Mutating a nanobody against YhbY

The target is the bacterial ribosome assembly RNA-binding protein YhbY.

Target sequence: MLTPKQRKYLEKEAHEMTPTAFIGKNGLTATVVHAVVENIDKNELIKVKIQKDAPVDKREAAQKIAEASGAEIVRIIGGTIILFKPLKENSRFPLP

Starting nanobody, numbered sequentially along the chain: QVQLVESGGGLVQAGGSLRLSCGASGTRSGPINLGWYRQASGKQRELVASIRIDGSTDYADSVKGRFTISRDNAKNTVYLQMNSLKPEDTAVYYCKALQLTEDGLDEYWGQGTQVTVSS

Computed backbone of the complex, before any changes:
């Protein structure tokens, strides 16, 4: 579980990032879930954008993709979910 | 439709051990995530442990070092070995499966099994 200090660090690191995965009008499909898993395993810290027409509850969708991918939810803001899953060794985001 | 069948609950003295089992049926590829949650009387349901299909695990801090989750992917069965049990571990334990389908992620819950740890 991320501490408040760790969460603030990750939010700062994510500030300039663009989303790499999207939840669109078809919702949280298998294709979207696979994209999230692949992106987070490679990049450790990603943004997932929930499009305006997505038929999903933001908190529920965030919880499900975090659980499926083994990631922590850093923050849900607007239509964006920030997820974090550090590499076991040589993480690019050493937590404070 | 995934169906979950739990077993292994019961009454045990503090310091004792129990092993919970949960078999998942109705899925070809197996659930992407299998886990155990517990709910003590008057409290919210909380995660105890979970294990993903790739073998990676998560544990609640309160059970680390005492409980071990494992899964047998051939049987789609998840196990929770509970050692050094404390009265605070008394709860109904629920199996949960997260299944990935073409239509997304679906959650399934077992009926729950009572674990009672006497002092």
């Amino acid at each position: 579980m991320l501490t408040p200090k760790q969460r603030k660090y990750l939010e700062k690191e994510a500030h300039e990032m663009t989303p790499t995965a999207f939840i669109g009008k078809n919702g949280l499909t298998a294709t979207v879930v696979h994209a999230v898993v692949e992106n987070i395993d490679k990049n450790e810290l990603i943004k997932v954008k929930i499009q305006k027409d997505a038929p999903v509850d933001k908190r529920e969708a965030a919880q499900k993709i975090a659980e499926a991918s083994g990631a922590e939810i850093v923050r849900i803001i607007g239509g964006t979910i920030i997820l974090f899953k550090p590499l076991k060794e040589n993480s690019r985001f050493p937590l404070p | 439709q995934v169906q979950l069948v739990e077993s292994g609950g019961g009454l045990v003295q503090a310091g004792g051990s129990l092993r919970l089992s949960c078999g998942a049926s109705g899925t070809r590829s197996g659930p992407i995530n299998l886990g155990w949650y517990r709910q003590a009387s008057g409290k919210q349901r909380e995660l105890v442990a979970s294990i993903r299909i790739d073998g990676s695990t998560d544990y609640a801090d309160s059970v680390k070092g005492r409980f071990t989750i494992s899964r047998d992917n051939a049987k789609n069965t998840v196990y929770l070995q509970m050692n050094s049990l404390k009265p605070e571990d008394t709860a109904v334990y629920y199996c949960k499966a997260l299944q990935l389908t073409e239509d997304g992620l679906d959650e399934y819950w077992g009926q729950g099994t009572q674990v009672t740890v006497s002092s």

Every structure and every effect on binding here is a computational prediction, not a measurement.

Is D103W+L105D, in the binder's CDR3, likely to hurt the interaction with the target?

Result: Yes, it is predicted to hurt badly. Binder L105 lies against target V33, K64 and A68 and makes a backbone hydrogen bond with K64, while D103 just grazes target L28. The variant has no reliable placement. A charge in leucine's greasy site is a plausible cause, though the tryptophan may contribute.

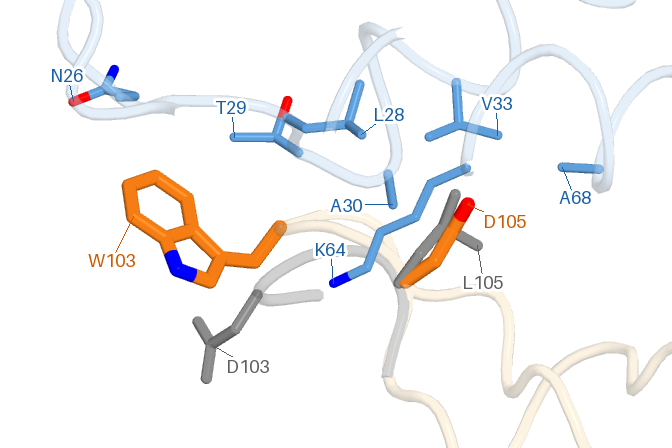
D103W+L105D overlaid on the earlier pose near target L28, V33, K64 and A68, with old side chains gray, new ones orange and target residues blue. Dashes in these pictures mark polar contacts in a single prediction; only those that persist from model to model count as bonds in the text.

Does L98Y+T101A, also in CDR3, reduce binding?

Result: Yes, predicted binding falls sharply. In the reference, still the starting design, L98 rests on target E67 and A68, and T101 brushes target A30. No convincing complex forms after the change. Tyrosine may be too bulky here, but this step cannot separate the two mutations.

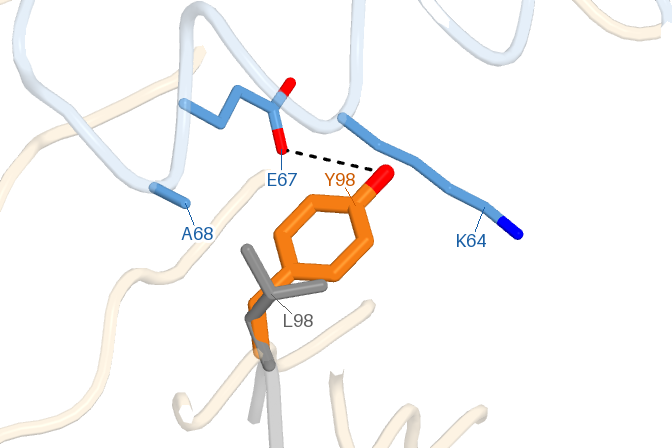
Binder L98Y beside target K64, E67 and A68.

Does N33Y+D103E hurt or help binding?

Result: It is predicted to help greatly, and this variant becomes the reference. In CDR1, N33 hydrogen-bonds to the backbone of target E67, whereas Y33 packs against that residue. E103 lightly touches target N26 as well as L28. Binder L98 shifts from target E67 and A68 to K64, and L105 leaves target A68. The ring's broad surface may explain the gain, although neither mutation is tested alone.

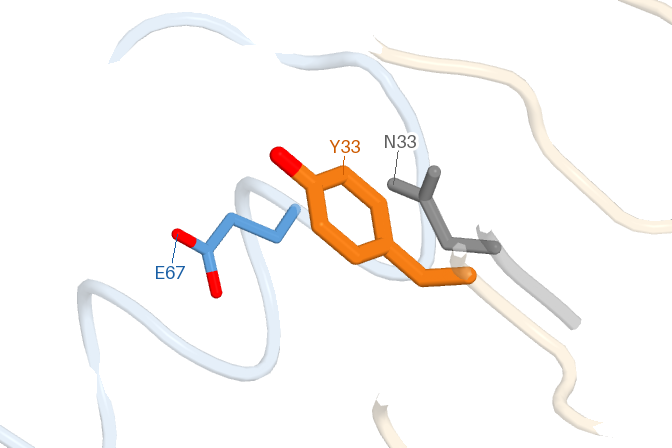
Binder N33Y beside target E67.

What does Y33E do to the strength of the complex?

Result: It severely weakens the modelled complex. The ring that rests on target E67 is gone, and the binder cannot be placed with confidence. Glutamate probably both sacrifices packing and repels the target's acid.

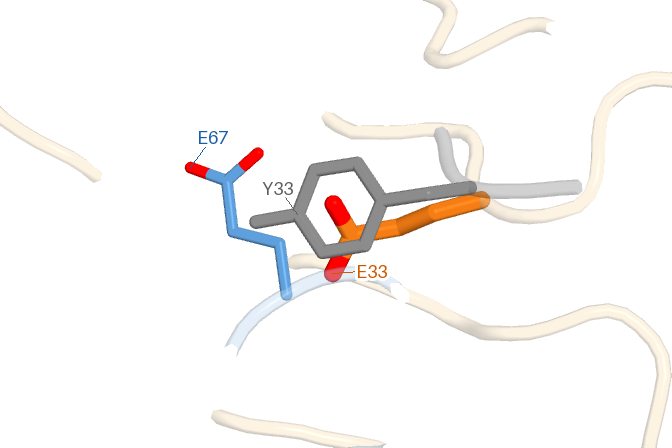
Binder Y33E beside target E67.

Would E107A, in CDR3, give us a better binder than the reference?

Result: Yes, a better one by prediction, and it becomes the reference. Either side chain merely skims target K64, but binder L98 regains target E67 and A68, and L100 adds target H34. In the starting design E107 sits near the like charge of target E67, so removing the acid may help the loop settle.

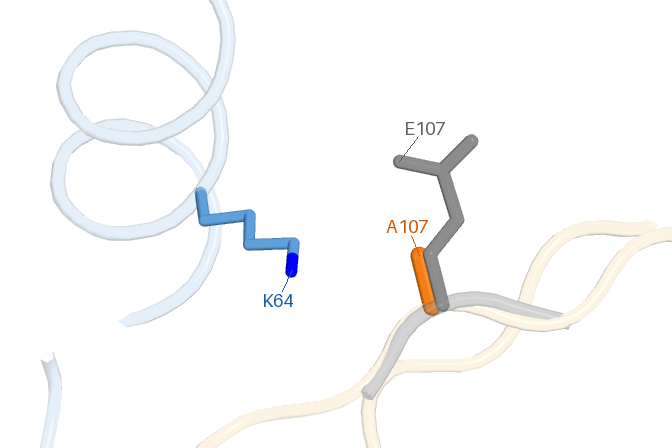
Binder E107A beside target K64.

Up, down or flat: where does Y33D take binding?

Result: Far down, as computed. With aspartate replacing the tyrosine against target E67, no dependable pose emerges. Both acids fare poorly as single mutations, which suggests that a negative side chain is ill suited to facing this glutamate.

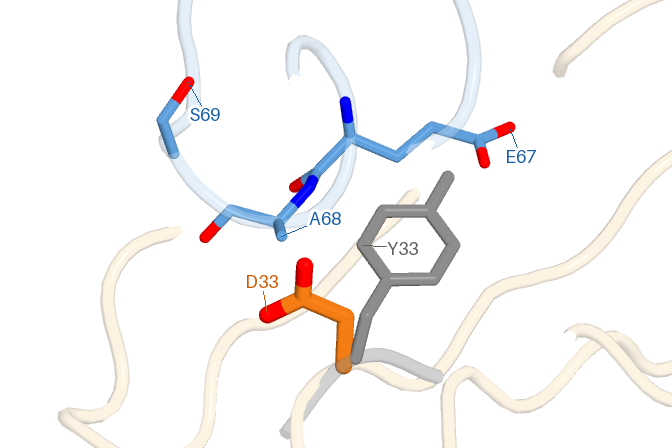
Binder Y33D overlaid on the earlier pose, with target E67, A68 and S69.

Is G104L+L105E likely to hurt the interaction?

Result: Yes, the expected damage is large. Binder G104 lightly touches target L28 and T29. L105 packs against target V33 and K64 and makes backbone hydrogen bonds with L28 and K64. The variant finds no trustworthy position. Again an acid at 105 accompanies a collapse, though replacing flexible glycine could also distort the loop.

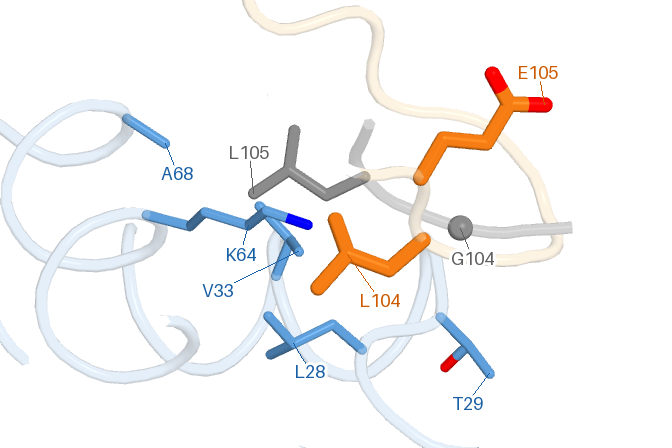
Binder G104L+L105E overlaid on the earlier pose, with target L28, T29, V33, K64 and A68.

Does L98E reduce binding?

Result: Yes, it greatly reduces predicted binding. The leucine lies across target K64, E67 and A68, and with glutamate the binding mode becomes uncertain. Lysine and glutamate have hydrocarbon stems that a leucine can cover, so this patch may be greasier than its charges suggest. Any attraction to target K64 apparently fails to compensate.

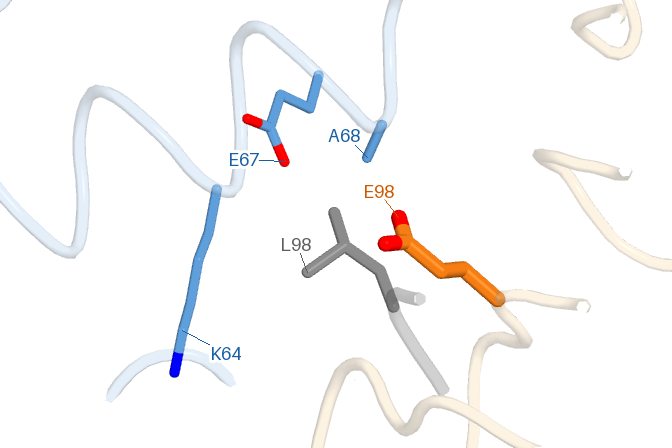
Binder L98E beside target K64, E67 and A68.

Does R52H+L100V hurt or help?

Result: It hurts heavily in the prediction. In CDR2, R52 hydrogen-bonds to the backbone of target E67 and leans on G70. H52 bonds to the backbone of target A68 instead, and meets S69 and G70. Binder L100 covers target A30, V33 and H34, while the shorter valine reaches only A30.

Elsewhere, binder D54 gains a salt bridge with target K85, binder D58 approaches the like charge of target E72, and L105 picks up target A68 but loses its backbone bond with K64. Reduced packing at 100 and a shifted CDR2 could each be costly.

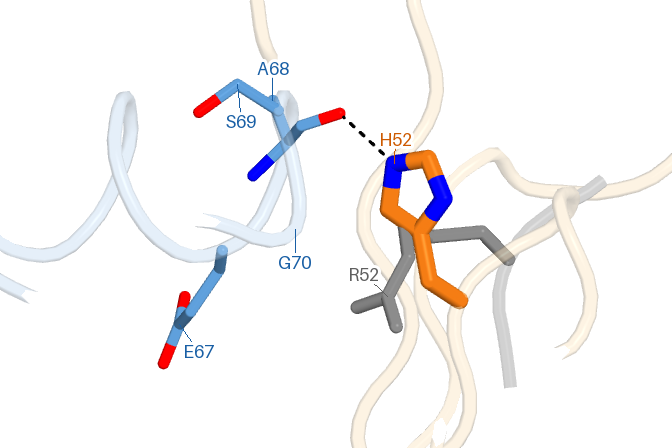
Binder R52H beside target E67, A68, S69 and G70.

What does Y33R+G104I do to the strength of the complex?

Result: The computed complex is far weaker. In the reference Y33 covers target E67 and G104 grazes target L28 and T29, but the variant has no credible pose. An opposite charge facing E67 is therefore not enough in this pair. The lost ring, the lost glycine or both may be responsible.

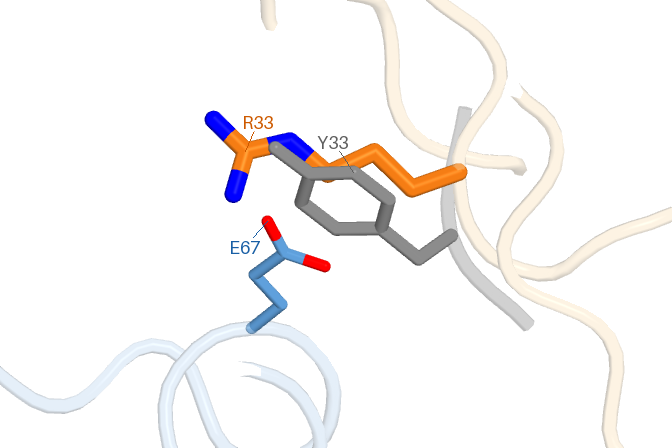
Binder Y33R beside target E67.

Would Y33I+D106W give us a better binder?

Result: No, it is predicted to be worse. I33 still packs against target E67, and W106, like the aspartate, hardly reaches target K64. Binder R52 and E102 gain hydrogen bonds to the target backbone at A68 and A30 respectively, and L105 reaches target I65. However, the binder's framework Y37 loses its hydrogen bond to target E67, R52 leaves target G70, and L100 leaves target H34. Isoleucine may be a partial substitute for the ring, but the tryptophan clouds that reading.

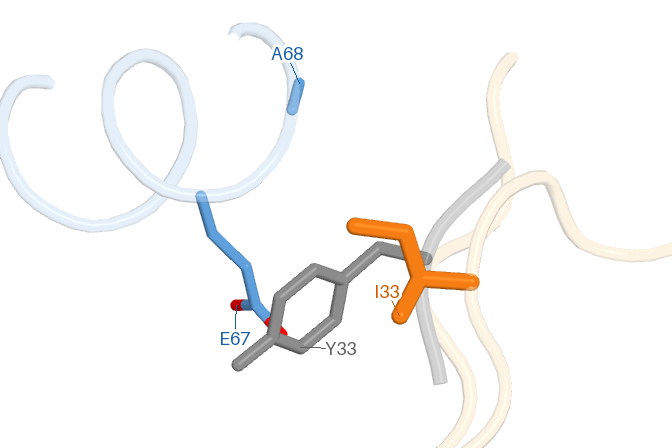
Binder Y33I beside target E67 and A68.

Up, down or flat: how does E102P+D106N affect binding?

Result: Predicted binding goes up, and this becomes the reference. Where E102 only brushes target A30, P102 makes a backbone-to-backbone hydrogen bond with it. Position 106 stays in faint contact with target K64, and binder L98 lets go of target E67. Proline has no amide hydrogen, so it must accept the bond through its carbonyl, and its stiffness may hold the loop in a suitable shape. Removing two acids could also matter, so the credit belongs to the pair.

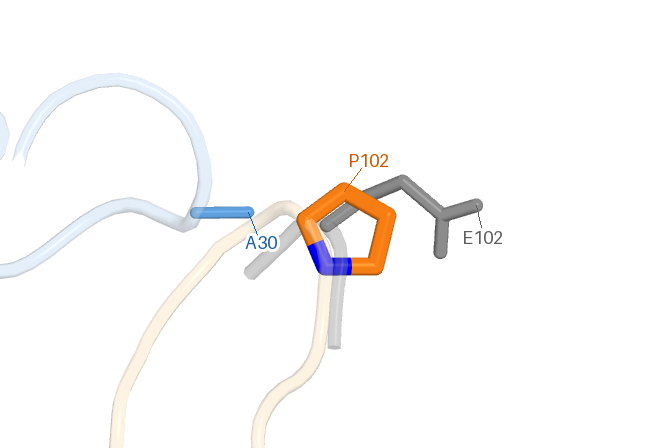
Binder E102P beside target A30.

Is L98F likely to hurt the interaction?

Result: Yes, the predicted loss is large. Leucine fits against target K64 and A68, while phenylalanine leaves the binder without a reliable pose. Together with the tyrosine and glutamate variants, this suggests that the site selects for size and shape as well as hydrophobicity.

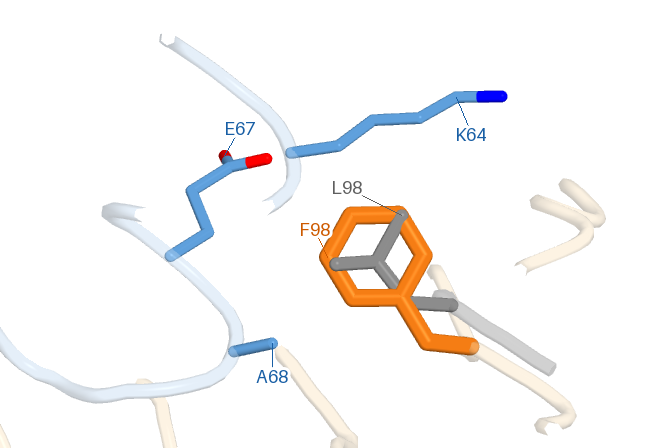
Binder L98F beside target K64, E67 and A68.

Does I53S, in CDR2, reduce binding?

Result: No, predicted binding roughly holds, and the reference is unchanged. Neither isoleucine nor serine keeps a steady contact with the target, which probably explains the tolerance.

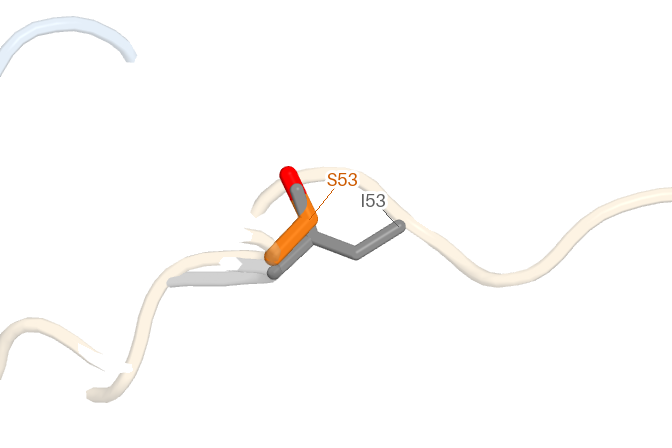
Binder I53S, with no target residue near enough to draw.

Does G30N, in CDR1, hurt or help?

Result: Neither, as modelled binding is about the same, and the mutation is not kept. Binder position 30 has no lasting target contact before or after. Target A68 trades its packing with binder L98 for packing with R52, to little apparent effect.

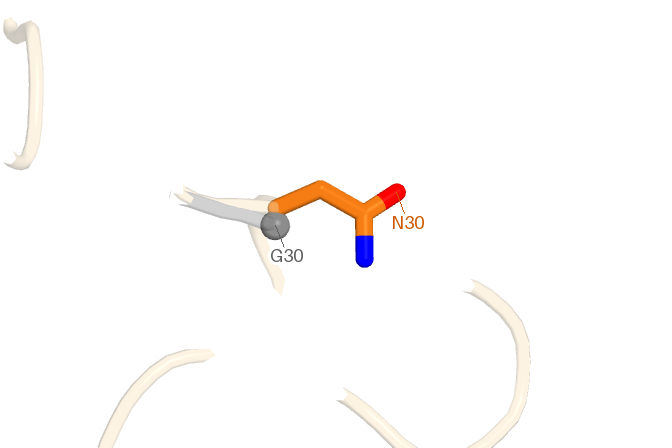
Binder G30N, with no target residue near enough to draw.

What does R52K do to the strength of the complex?

Result: It weakens the predicted complex. Arginine's hydrogen bond to the backbone of target E67 and its packing on G70 both disappear, and the lysine sits near the like charge of target K85. Since the positive charge is preserved, arginine's reach and flat, hydrogen-bonding tip seem to be what count.

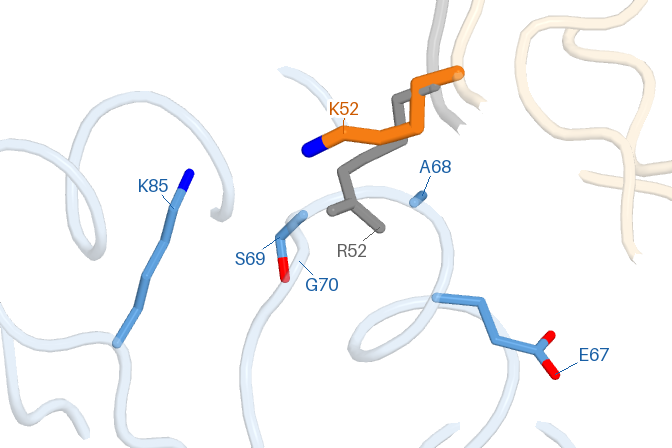
Binder R52K beside target E67, A68, S69, G70 and K85.

The best design overall carries N33Y+E102P+D103E+D106N+E107A. It is predicted to bind far better than the start, with a confidently modelled interface.

Final sequence: QVQLVESGGGLVQAGGSLRLSCGASGTRSGPIYLGWYRQASGKQRELVASIRIDGSTDYADSVKGRFTISRDNAKNTVYLQMNSLKPEDTAVYYCKALQLTPEGLNAYWGQGTQVTVSS

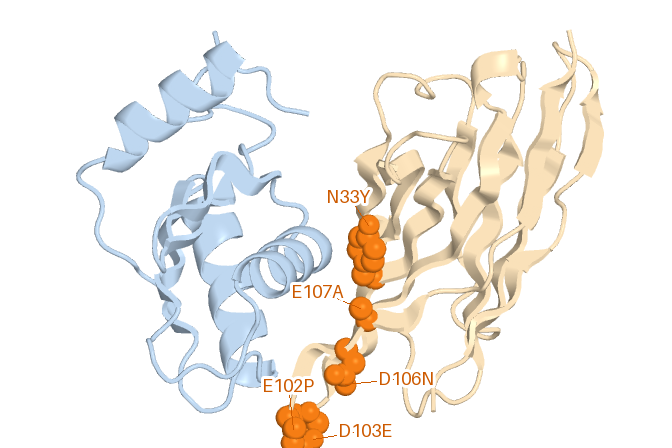
The whole final complex, with the target pale blue, the binder pale orange and side chains that differ from the start as orange spheres.

What, then, does YhbY want from a binder? The predictions favor surrounding target E67 with a tyrosine at binder position 33 for packing, Y37 for a hydrogen bond, K96 for a salt bridge and R52 for a bond to its backbone. Next to that, they favor aliphatic side chains on the target's helices: I32 on target A68, L98 on K64 and A68, L100 on A30, V33 and H34, and L105 on V33, K64 and the loop residue L28. Backbone hydrogen bonds secure CDR3, from P102 to target A30 and from L105 to target L28 and K64. A less acidic CDR3 also appears favorable, and binder positions 30 and 53 tolerate the changes tried.

The predictions argue against acids at binder positions 33 and 98, aromatic rings at 98, and lysine in place of R52. Less certainly, because the evidence comes from paired mutations, they also disfavor acids at 105, isoleucine or arginine at 33, histidine at 52, a shorter side chain at 100 and bulky replacements for G104.